The target was 3-mercaptopyruvate sulfurtransferase, shown here as a sequence that may cover only one domain of it.

Target sequence: MSPLKSTSWLSENIGKVKILDATWHMPNSNRNALKEFQEKHIEGSIFFDLDKNSNQKISLPHMLPELQDWEKIVSKLGINNNDHIIIYDNSDVLSASRCWFTFLYFGHDTSLVSVLDGGLKKWKLENRMLTKEKRVLKEANYKATVKNNLVVNLNQIEKNIKDKDFCLIDARGENRFKGLVDEPRKNLKKGNIKGSKNLPFSKIINSENNTFKKKEELEKVFLNHDINLNEKLAFSCGSGITACVLGLASTIINDKLPVIYDGSWAEYGLK

Starting binder, a 72-residue minibinder: SDDEIFKIARSVIVEYLKEEFKDLLKEDLKDFDDATEEEKRKRRIKMGKKLMKKFNLKTVEDLKEILLSAYV

The two are predicted to dock like this:
Amino acid sequence: MSPLKSTSWLSENIGKVKILDATWHMPNSNRNALKEFQEKHIEGSIFFDLDKNSNQKISLPHMLPELQDWEKIVSKLGINNNDHIIIYDNSDVLSASRCWFTFLYFGHDTSLVSVLDGGLKKWKLENRMLTKEKRVLKEANYKATVKNNLVVNLNQIEKNIKDKDFCLIDARGENRFKGLVDEPRKNLKKGNIKGSKNLPFSKIINSENNTFKKKEELEKVFLNHDINLNEKLAFSCGSGITACVLGLASTIINDKLPVIYDGSWAEYGLK
Amino acid sequence: SDDEIFKIARSVIVEYLKEEFKDLLKEDLKDFDDATEEEKRKRRIKMGKKLMKKFNLKTVEDLKEILLSAYV
């Protein structure tokens, strides 16, 4: 399994892969992801709208879409089942990992989907080519299957508090985890899920270029946050986006697909 | 550094700061839109520093977490 590809690798393989810009910006930011994509992107890139491509039938934020909706979304992006997909972002929350996880959840070949290590930040720091040219898309006929074992639901989270079948790791910042600040979504309580561990997602990233830390360093970071790497792990955050950053990091460590609590605090913390 | 604090504070819309941190930032946000660009920069740095002090944040990355990953 190869969850990451370097900027060097992508620059040499642009014509051989499908490239997704999965940039997502916080509602409180001054940034517009689609406008940024339209002004400049990696050659051949297709915009992946994380909000529109989430479940539109559920009030919880950023929930995984239904199987048939995902098949339509991916088909309209011009992506086939045998395509090699490289996903990047220019997001403060490293949203490419959520897109990567979503493809895994819906059964894309694990050897055919990767995140660009360092994303657009590293690409720009290296002065690599960017364009505003639009790609003409040819609709495909994508088929998906659901890997239910990659997601835990609220009932499993509640059962796990007592049974401790897995170690739940929260990617939110420490102040949110400890309940020291209000949630920006006003229908949510402060705090965390009983028994969970906190590993803020920024701790596994090299901030200078947005690359993931190497395996040995990641192992030290997990250990320093009281995480037993021999346990089954599951990841949460506020809405399931940054949980996927930790999920990708865990895949670097153990070569296993991540398990995500998709509802995250947006579900569990409902008043 | 002040430049790093400024960049983080600038990336957040003023209405969000008014709603979430009203009592802490009230004076810094008063007539903000009428201020010069130089004064806006100074106030953004000051607001970032107030948030870091209020929440005992040790690094600029902690400030970024509070402001730029709050919905996820």

No experimental measurements were used: the structures, and every effect on binding described below, are computational predictions.

### Glutamine in place of Glu20

The first mutant carried a single swap, glutamine in place of Glu20. This residue sat on the binder's second helix, where its acidic side chain formed a salt bridge with the target's Lys186. The predicted verdict for the mutant was stabilizing for binding, and it became the incumbent. Gln20 gave up the salt bridge, and its side chain instead hydrogen-bonded to the backbone of the target's Asp182. A likely reason is charge: the target also has acidic residues here, Asp182 and Glu183, and a neutral amide would not be repelled by them.

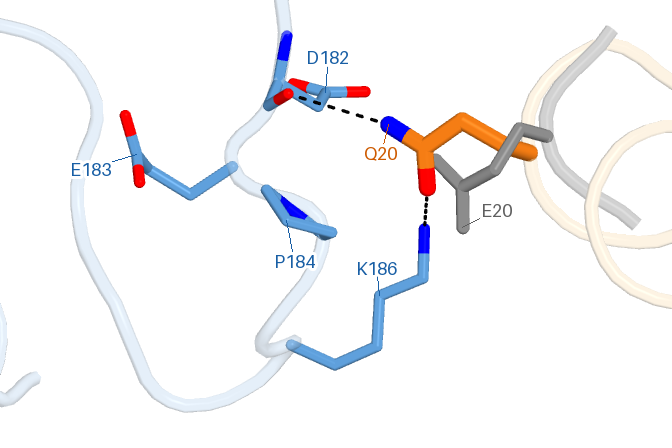
Close-up of glutamine in place of Glu20, with the old side chain in gray, the new one in orange, and the target's Asp182, Glu183, Pro184 and Lys186 in blue. Dashes in these pictures mark polar contacts in a single prediction; the text counts only contacts that most of the models share.

### Leucine in place of Tyr16

The next mutant had leucine in place of Tyr16, also on the second helix. In the incumbent, Tyr16 lay against the target's Asn28 and Pro184. The swap was predicted to compromise affinity for the target severely, so Tyr16 was kept. The model could not place the mutant reliably against the target, which leaves no new contacts to read. Leucine lacks both the aromatic ring and the hydroxyl of tyrosine, and losing either may have mattered.

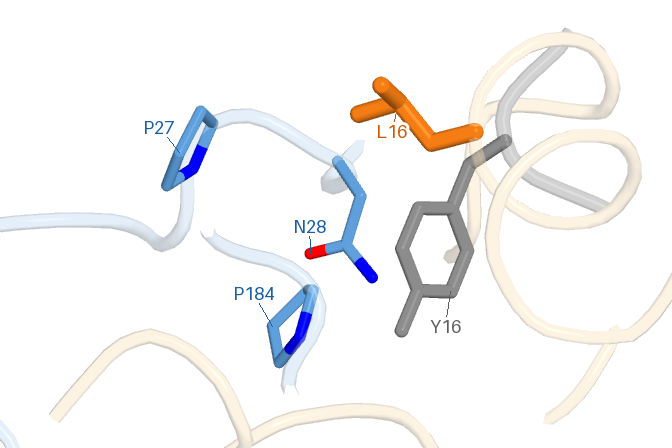
Close-up of leucine in place of Tyr16, near the target's Pro27, Asn28 and Pro184.

### Swaps at residues 20, 67 and 70

This mutant combined glutamate in place of Gln20, isoleucine in place of Leu67 and valine in place of Ala70. Gln20 held the backbone of the target's Asp182 through its side chain. Leu67, on the fourth helix, hydrogen-bonded to Asn28 through its own backbone. Ala70, in the C-terminal loop, did the same with Arg176 and rested on Pro184. Given these swaps, the mutant was expected to fall far short of the incumbent in binding the target, and none was carried forward. No dependable pose was obtained. The first swap only restored the original Glu20, which the starting design had accommodated, so it probably did not act alone. The added bulk at residue 70 may have contributed, but the swaps were not separated.

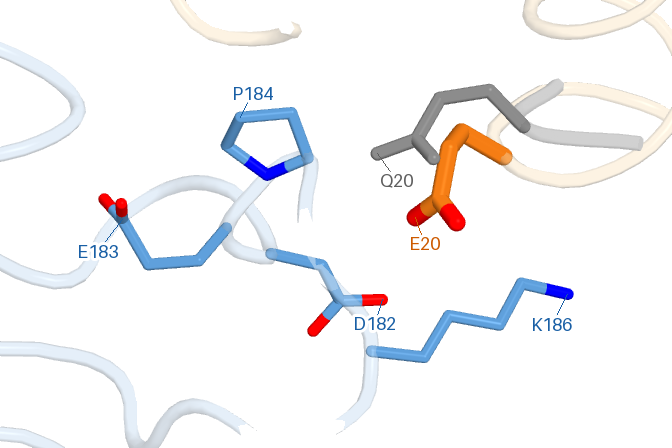
Close-up of glutamate in place of Gln20, with the target's Asp182, Glu183, Pro184 and Lys186.

### Swaps at residues 10, 66, 67 and 72

Here phenylalanine replaced Arg10, lysine replaced Ile66, methionine replaced Leu67 and asparagine replaced Val72. Arg10, on the first helix, and Leu67 made backbone hydrogen bonds to the target's Asn30 and Asn28 respectively. Ile66, on the fourth helix, packed against Asn175 and Val181. Val72, the last residue, packed among Trp24, Val93, Ile241 and Thr242, while its backbone bonded to Arg176 and Gly238. Binding to the target was modelled as greatly diminished by the combination, and the incumbent stood. The binder's placement became uncertain, so the contacts could not assign blame. Polar asparagine would be expected to suit the largely nonpolar surroundings of residue 72 less well than valine.

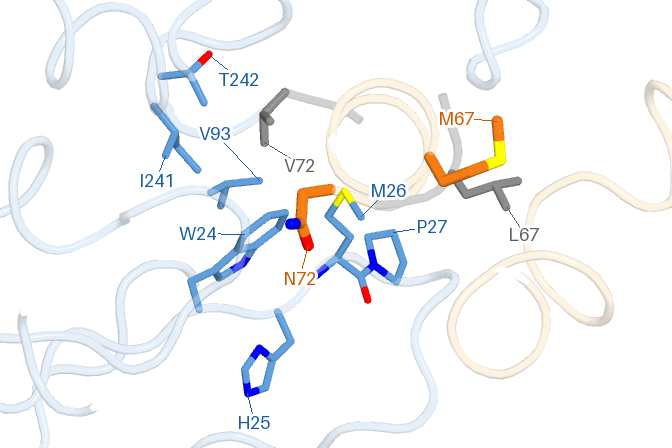
Asparagine in place of Val72 and methionine in place of Leu67, laid onto the earlier design's pose, with the target's Trp24, His25, Met26, Pro27, Val93, Ile241 and Thr242.

### Swaps at residues 55 and 61

This mutant had tyrosine in place of Phe55, on the third helix, and leucine in place of Glu61, on the fourth. Phe55 packed on the target's Val181, whereas Glu61 lay only at the edge of Ser207. The paired substitution was predicted to enhance affinity for the target, and both swaps entered the incumbent. Tyr55 kept its contact with Val181 and added one with Asn175, while Leu61 settled against Ser207. Elsewhere, the binder's Val12 gained packing on Asn28 and Ile66 lost its packing on Asn175. Tyrosine may have helped by keeping an aromatic ring while adding a polar group beside Asn175, though the pair was not tested apart.

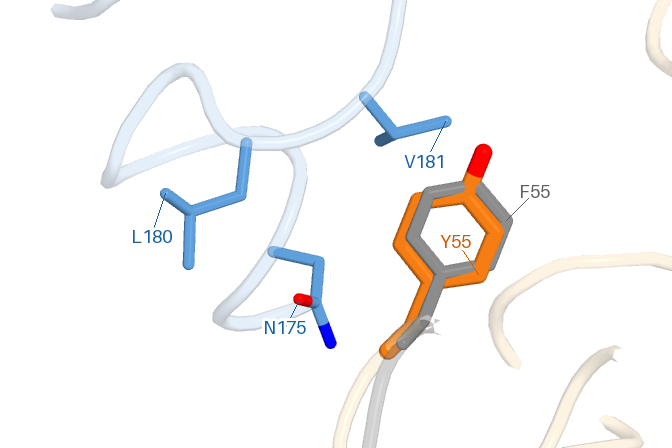
Close-up of tyrosine in place of Phe55, beside the target's Asn175, Leu180 and Val181.

### Swaps at residues 16, 20, 65 and 68

Tryptophan replaced Tyr16, arginine replaced Gln20, aspartate replaced Glu65 and phenylalanine replaced Leu68. Tyr16 packed on the target's Asn28. The side chain of Gln20 bonded to Lys186 and to the backbone of Asp182. Glu65 reached Ser202 and the backbone of Gly173, and Leu68 packed on Asp92. The predicted verdict was strongly destabilizing for binding, and the incumbent was unchanged. Trp16 still covered Asn28, and Arg20 kept its bond to the Asp182 backbone and packed on Pro184, but its link to Lys186 was gone. Asp65 was left at the margin of Phe201, and Phe68 moved from Asp92 to Ser29. Arginine's positive charge near Lys186 was one plausible liability among several changes.

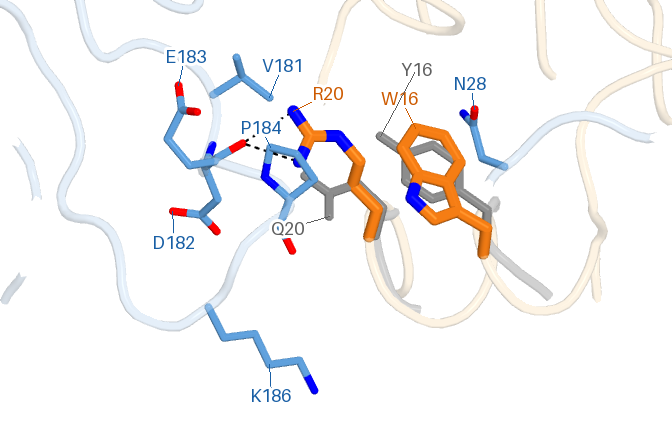
Close-up of arginine in place of Gln20 and tryptophan in place of Tyr16, with the target's Asn28, Val181, Asp182, Glu183, Pro184 and Lys186.

### Swaps at residues 9, 13, 21 and 66

Four swaps came together: valine in place of Ala9, asparagine in place of Ile13, tyrosine in place of Phe21 and threonine in place of Ile66. Only Ile13, in the loop between the first two helices, was strongly engaged; it packed on the target's Asn28, Ser29 and Asn30 and paired backbone to backbone with Asn28. Phe21 sat at the fringe of Val181, and Ala9 and Ile66 had no steady contact. The combination was predicted to boost affinity for the target, and all four swaps were carried forward. Asn13 kept the backbone pairing and added side-chain hydrogen bonds to the backbones of Pro27 and Asn28. A polar side chain may have suited this polar stretch better than isoleucine. The other three made no steady contact, so any contribution from them is unexplained.

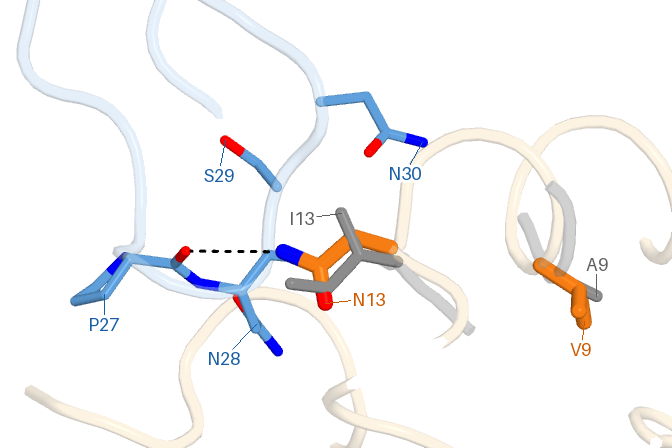
Close-up of asparagine in place of Ile13 and valine in place of Ala9, with the target's Pro27, Asn28, Ser29 and Asn30.

### Swaps at residues 13, 19 and 65

This mutant placed tyrosine at Asn13, tryptophan at Glu19 and threonine at Glu65. Asn13 held the backbones of the target's Pro27 and Asn28 as just described. Glu19, on the second helix, only grazed Lys186, and Glu65 hydrogen-bonded to Ser202. Given the three swaps, the mutant was expected to surpass the incumbent in binding the target, and it took its place. Tyr13 retained the backbone pairing with Asn28, spread over Asn28, Ser29 and Asn30, and bonded through its side chain to the Ser29 backbone. Trp19 packed on Lys186 and bonded to the Pro184 backbone, whereas Thr65 was left with only marginal contact. The larger aromatic side chains at residues 13 and 19 probably offered more surface for packing, although their shares were not isolated.

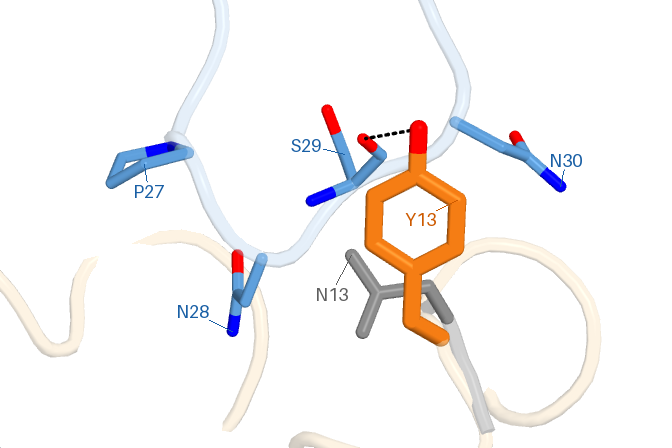
Close-up of tyrosine in place of Asn13, with the target's Pro27, Asn28, Ser29 and Asn30.

### Tryptophan in place of Lys64

A single swap put tryptophan in place of Lys64, on the fourth helix. Lys64 packed on the target's Asp92 and formed a salt bridge with it. Binding to the target was predicted to be greatly diminished by the swap, and Lys64 was retained. Trp64 lay over Asp92, Phe201 and Ser202, so packing was not lacking, but the salt bridge was lost, as was the binder's Leu61 contact with Ser207. The likeliest reason is that a neutral ring could not replace lysine's positive charge beside an aspartate.

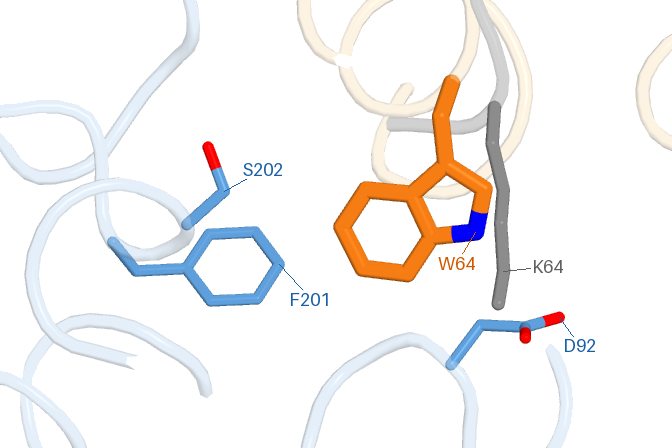
Close-up of tryptophan in place of Lys64, with the target's Asp92, Phe201 and Ser202.

### Swaps at residues 13, 19, 20 and 70

Serine replaced Tyr13, glutamate replaced Trp19, methionine replaced Gln20 and proline replaced Ala70. Tyr13 and Trp19 made the aromatic contacts described above. Gln20 bonded to Lys186 and the Asp182 backbone and packed on Pro184, and Ala70 held Arg176 through its backbone. The combined substitution was predicted to reduce affinity for the target sharply, and it was set aside. Ser13 kept only the backbone pairing with Asn28. Glu19 formed a salt bridge with Lys186, Met20 packed on Asp182 and Pro184 without hydrogen bonds, and Pro70 kept its bond to Arg176 while touching Met26 and Pro184. The lost aromatic surface was a reasonable suspect, and the new salt bridge evidently did not compensate.

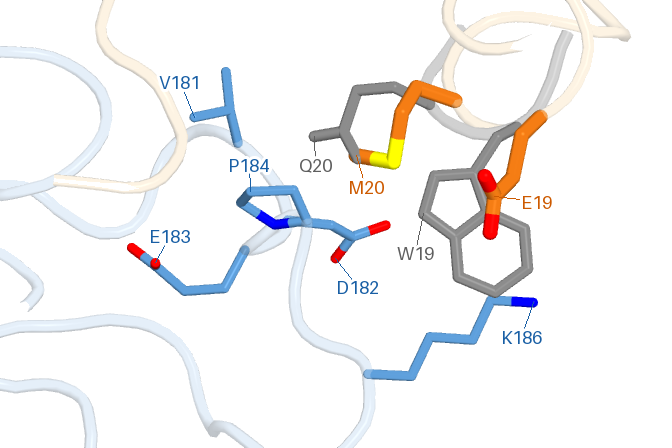
Close-up of methionine in place of Gln20 and glutamate in place of Trp19, with the target's Val181, Asp182, Glu183, Pro184 and Lys186.

### Swaps at residues 11, 19, 65 and 69

This mutant carried asparagine in place of Ser11, glutamate in place of Trp19, aspartate in place of Thr65 and threonine in place of Ser69. Ser11 paired with the target's Asn30 backbone to backbone; Trp19 engaged Pro184 and Lys186; Thr65 skirted Phe201 and Ser202; and Ser69, in the C-terminal loop, bonded to Arg176 through its backbone and packed on Phe201. The predicted verdict was again strongly destabilizing for binding, and the incumbent was kept. Asn11 and Thr69 preserved the earlier contacts, with Thr69 adding Val93, and Asp65 bonded to Ser202. Glu19, however, had no steady contact, and Tyr13 lost its side-chain bond to Ser29. The loss of the large ring at residue 19 may have contributed, but the bundle does not prove it.

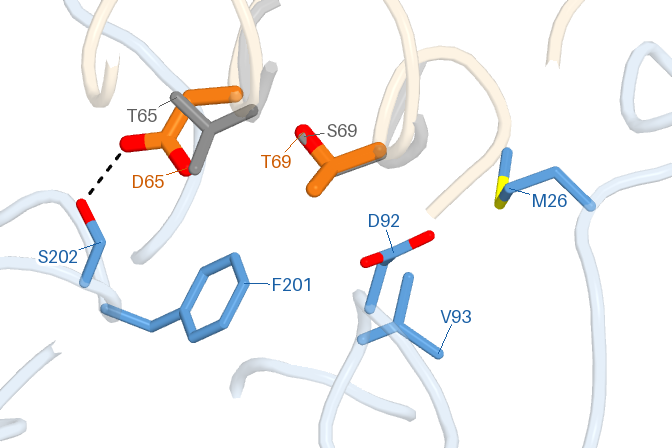
Close-up of threonine in place of Ser69 and aspartate in place of Thr65, with the target's Met26, Asp92, Val93, Phe201 and Ser202.

### Swaps at residues 12 and 70

Serine took the place of Val12, and glutamate that of Ala70. Val12, in the loop after the first helix, packed on the target's Asn28, and Ala70 held Arg176 through its backbone. The pair was predicted to compromise affinity for the target severely, and neither swap was adopted. The model offered no reliable placement, so no new contacts could be compared. Glutamate was both larger than alanine and charged, either of which may have disturbed the loop, while serine gave up nonpolar surface at residue 12.

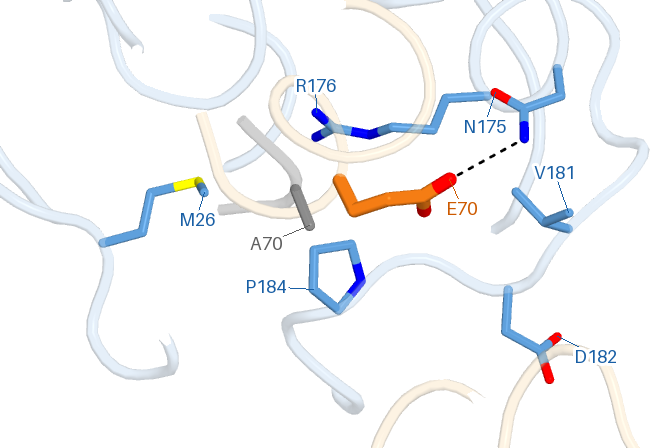
Close-up of glutamate in place of Ala70, with the target's Met26, Asn175, Arg176, Val181, Asp182 and Pro184.

### Valine in place of Leu68

One swap was made, valine in place of Leu68 near the end of the fourth helix, where the leucine packed on the target's Asp92. The mutant was expected to fall far short of the incumbent in binding the target, so Leu68 stayed. Val68 still touched Asp92, but Trp19 lost its bond to the Pro184 backbone and Leu61 its packing on Ser207. Valine's smaller side chain may have filled the space less well, yet the contacts do not fully explain so large a predicted loss.

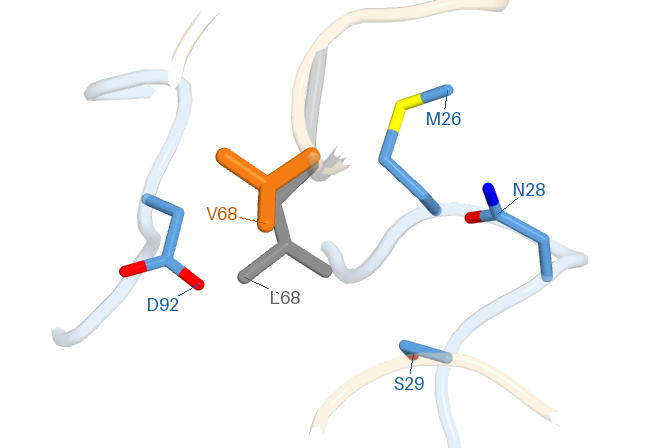
Close-up of valine in place of Leu68, with the target's Met26, Asn28, Ser29 and Asp92.

### Swaps at residues 13 and 61

Serine replaced Tyr13 and glutamate replaced Leu61. Tyr13 covered the target's Asn28, Ser29 and Asn30, and Leu61 packed on Ser207. Binding to the target was predicted to be plainly diminished, and the incumbent remained. Ser13 kept the backbone pairing and bonded through its side chain to the Asn28 backbone, but covered none of the three residues. Glu61 had only slight contact with Ser207. The backbone bonds of Arg10 and Ser11 to Asn30 also disappeared, although Asp62 gained a salt bridge with Lys203. The smaller side chain at residue 13 probably cost packing, but the two swaps were not separated.

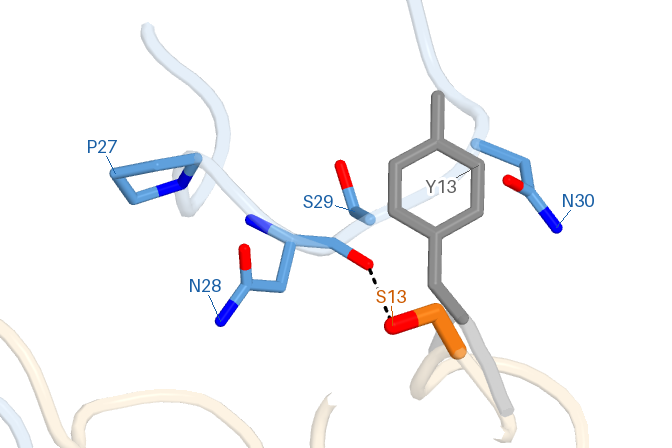
Close-up of serine in place of Tyr13, with the target's Pro27, Asn28, Ser29 and Asn30.

### Swaps at residues 13, 16 and 19

Tryptophan replaced Tyr13, phenylalanine replaced Tyr16 and phenylalanine replaced Trp19. Tyr13 combined packing with a side-chain bond to the Ser29 backbone, Tyr16 packed on Asn28, and Trp19 packed on Lys186 and bonded to the Pro184 backbone. The triple substitution was predicted to reduce affinity for the target greatly, and it was not carried forward. The mutant could not be positioned with confidence. All three new residues were aromatic, so aromaticity alone was evidently not enough; the phenylalanines also lacked the polar groups of the residues they replaced.

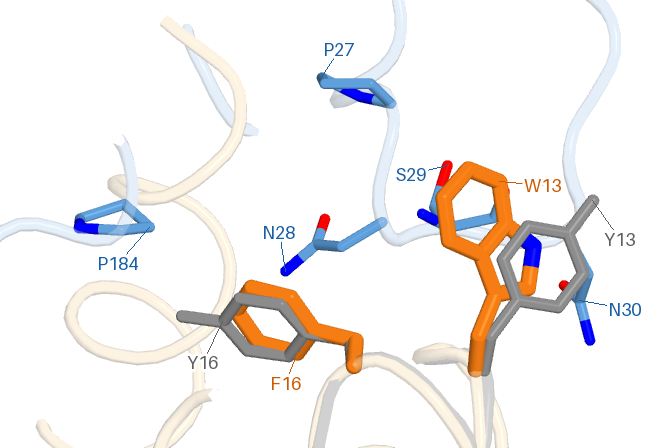
Tryptophan in place of Tyr13 and phenylalanine in place of Tyr16, laid onto the earlier design's pose, with the target's Pro27, Asn28, Ser29, Asn30 and Pro184.

### The final design

The best design overall was the mutant that introduced Tyr13, Trp19 and Thr65, which also carried Val9, Gln20, Tyr21, Tyr55, Leu61 and Thr66 from earlier swaps. It was predicted to bind far better than the starting design.

Final binder sequence: SDDEIFKIVRSVYVEYLKWQYKDLLKEDLKDFDDATEEEKRKRRIKMGKKLMKKYNLKTVLDLKTTLLSAYV

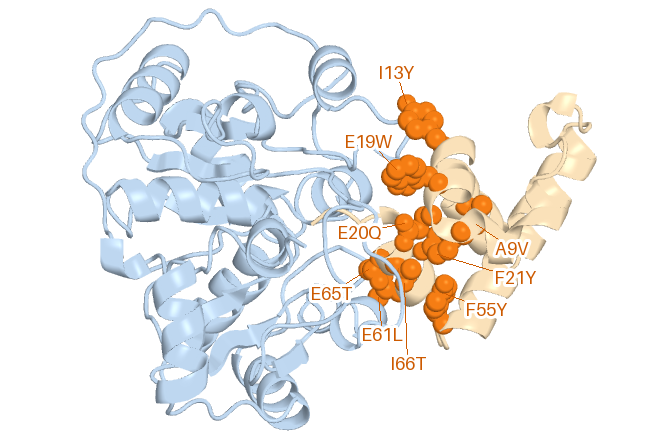
The whole final complex, with the target in pale blue, the binder in pale orange, and the side chains that differ from the start shown as orange spheres.

### What this target wants from a binder

The clearest lessons came from single swaps. The predictions favored a positively charged lysine at residue 64, facing the target's Asp92, and tryptophan's extra packing did not make up for it. They favored leucine over valine at residue 68, tyrosine over leucine at residue 16, and neutral glutamine over glutamate at residue 20, where the target presents both acidic residues and Lys186.

Other preferences were less certain because swaps came together. Against Asn28, Ser29 and Asn30, the predictions favored a tyrosine at residue 13, able to pack and hydrogen-bond; mutants with serine or tryptophan there fared worse. At residue 19 they favored tryptophan against Pro184 and Lys186, and mutants with glutamate or phenylalanine lost ground. Tyr55 beside Asn175 and Val181, and Leu61 against Ser207, arrived together in an improved mutant.

The C-terminal loop, residues 69 to 72, held the target largely through its backbone, at Arg176, Arg185 and Gly238, with Val72 in a mostly nonpolar site. The predictions favored keeping Ala70 small, since every mutant with valine, proline or glutamate there did far worse, though always alongside other swaps. What they advised against was giving up the charge at residue 64, trimming the side chains at residues 16 and 68, and assuming that any aromatic residue, or any new salt bridge, would serve as well as the one it replaced.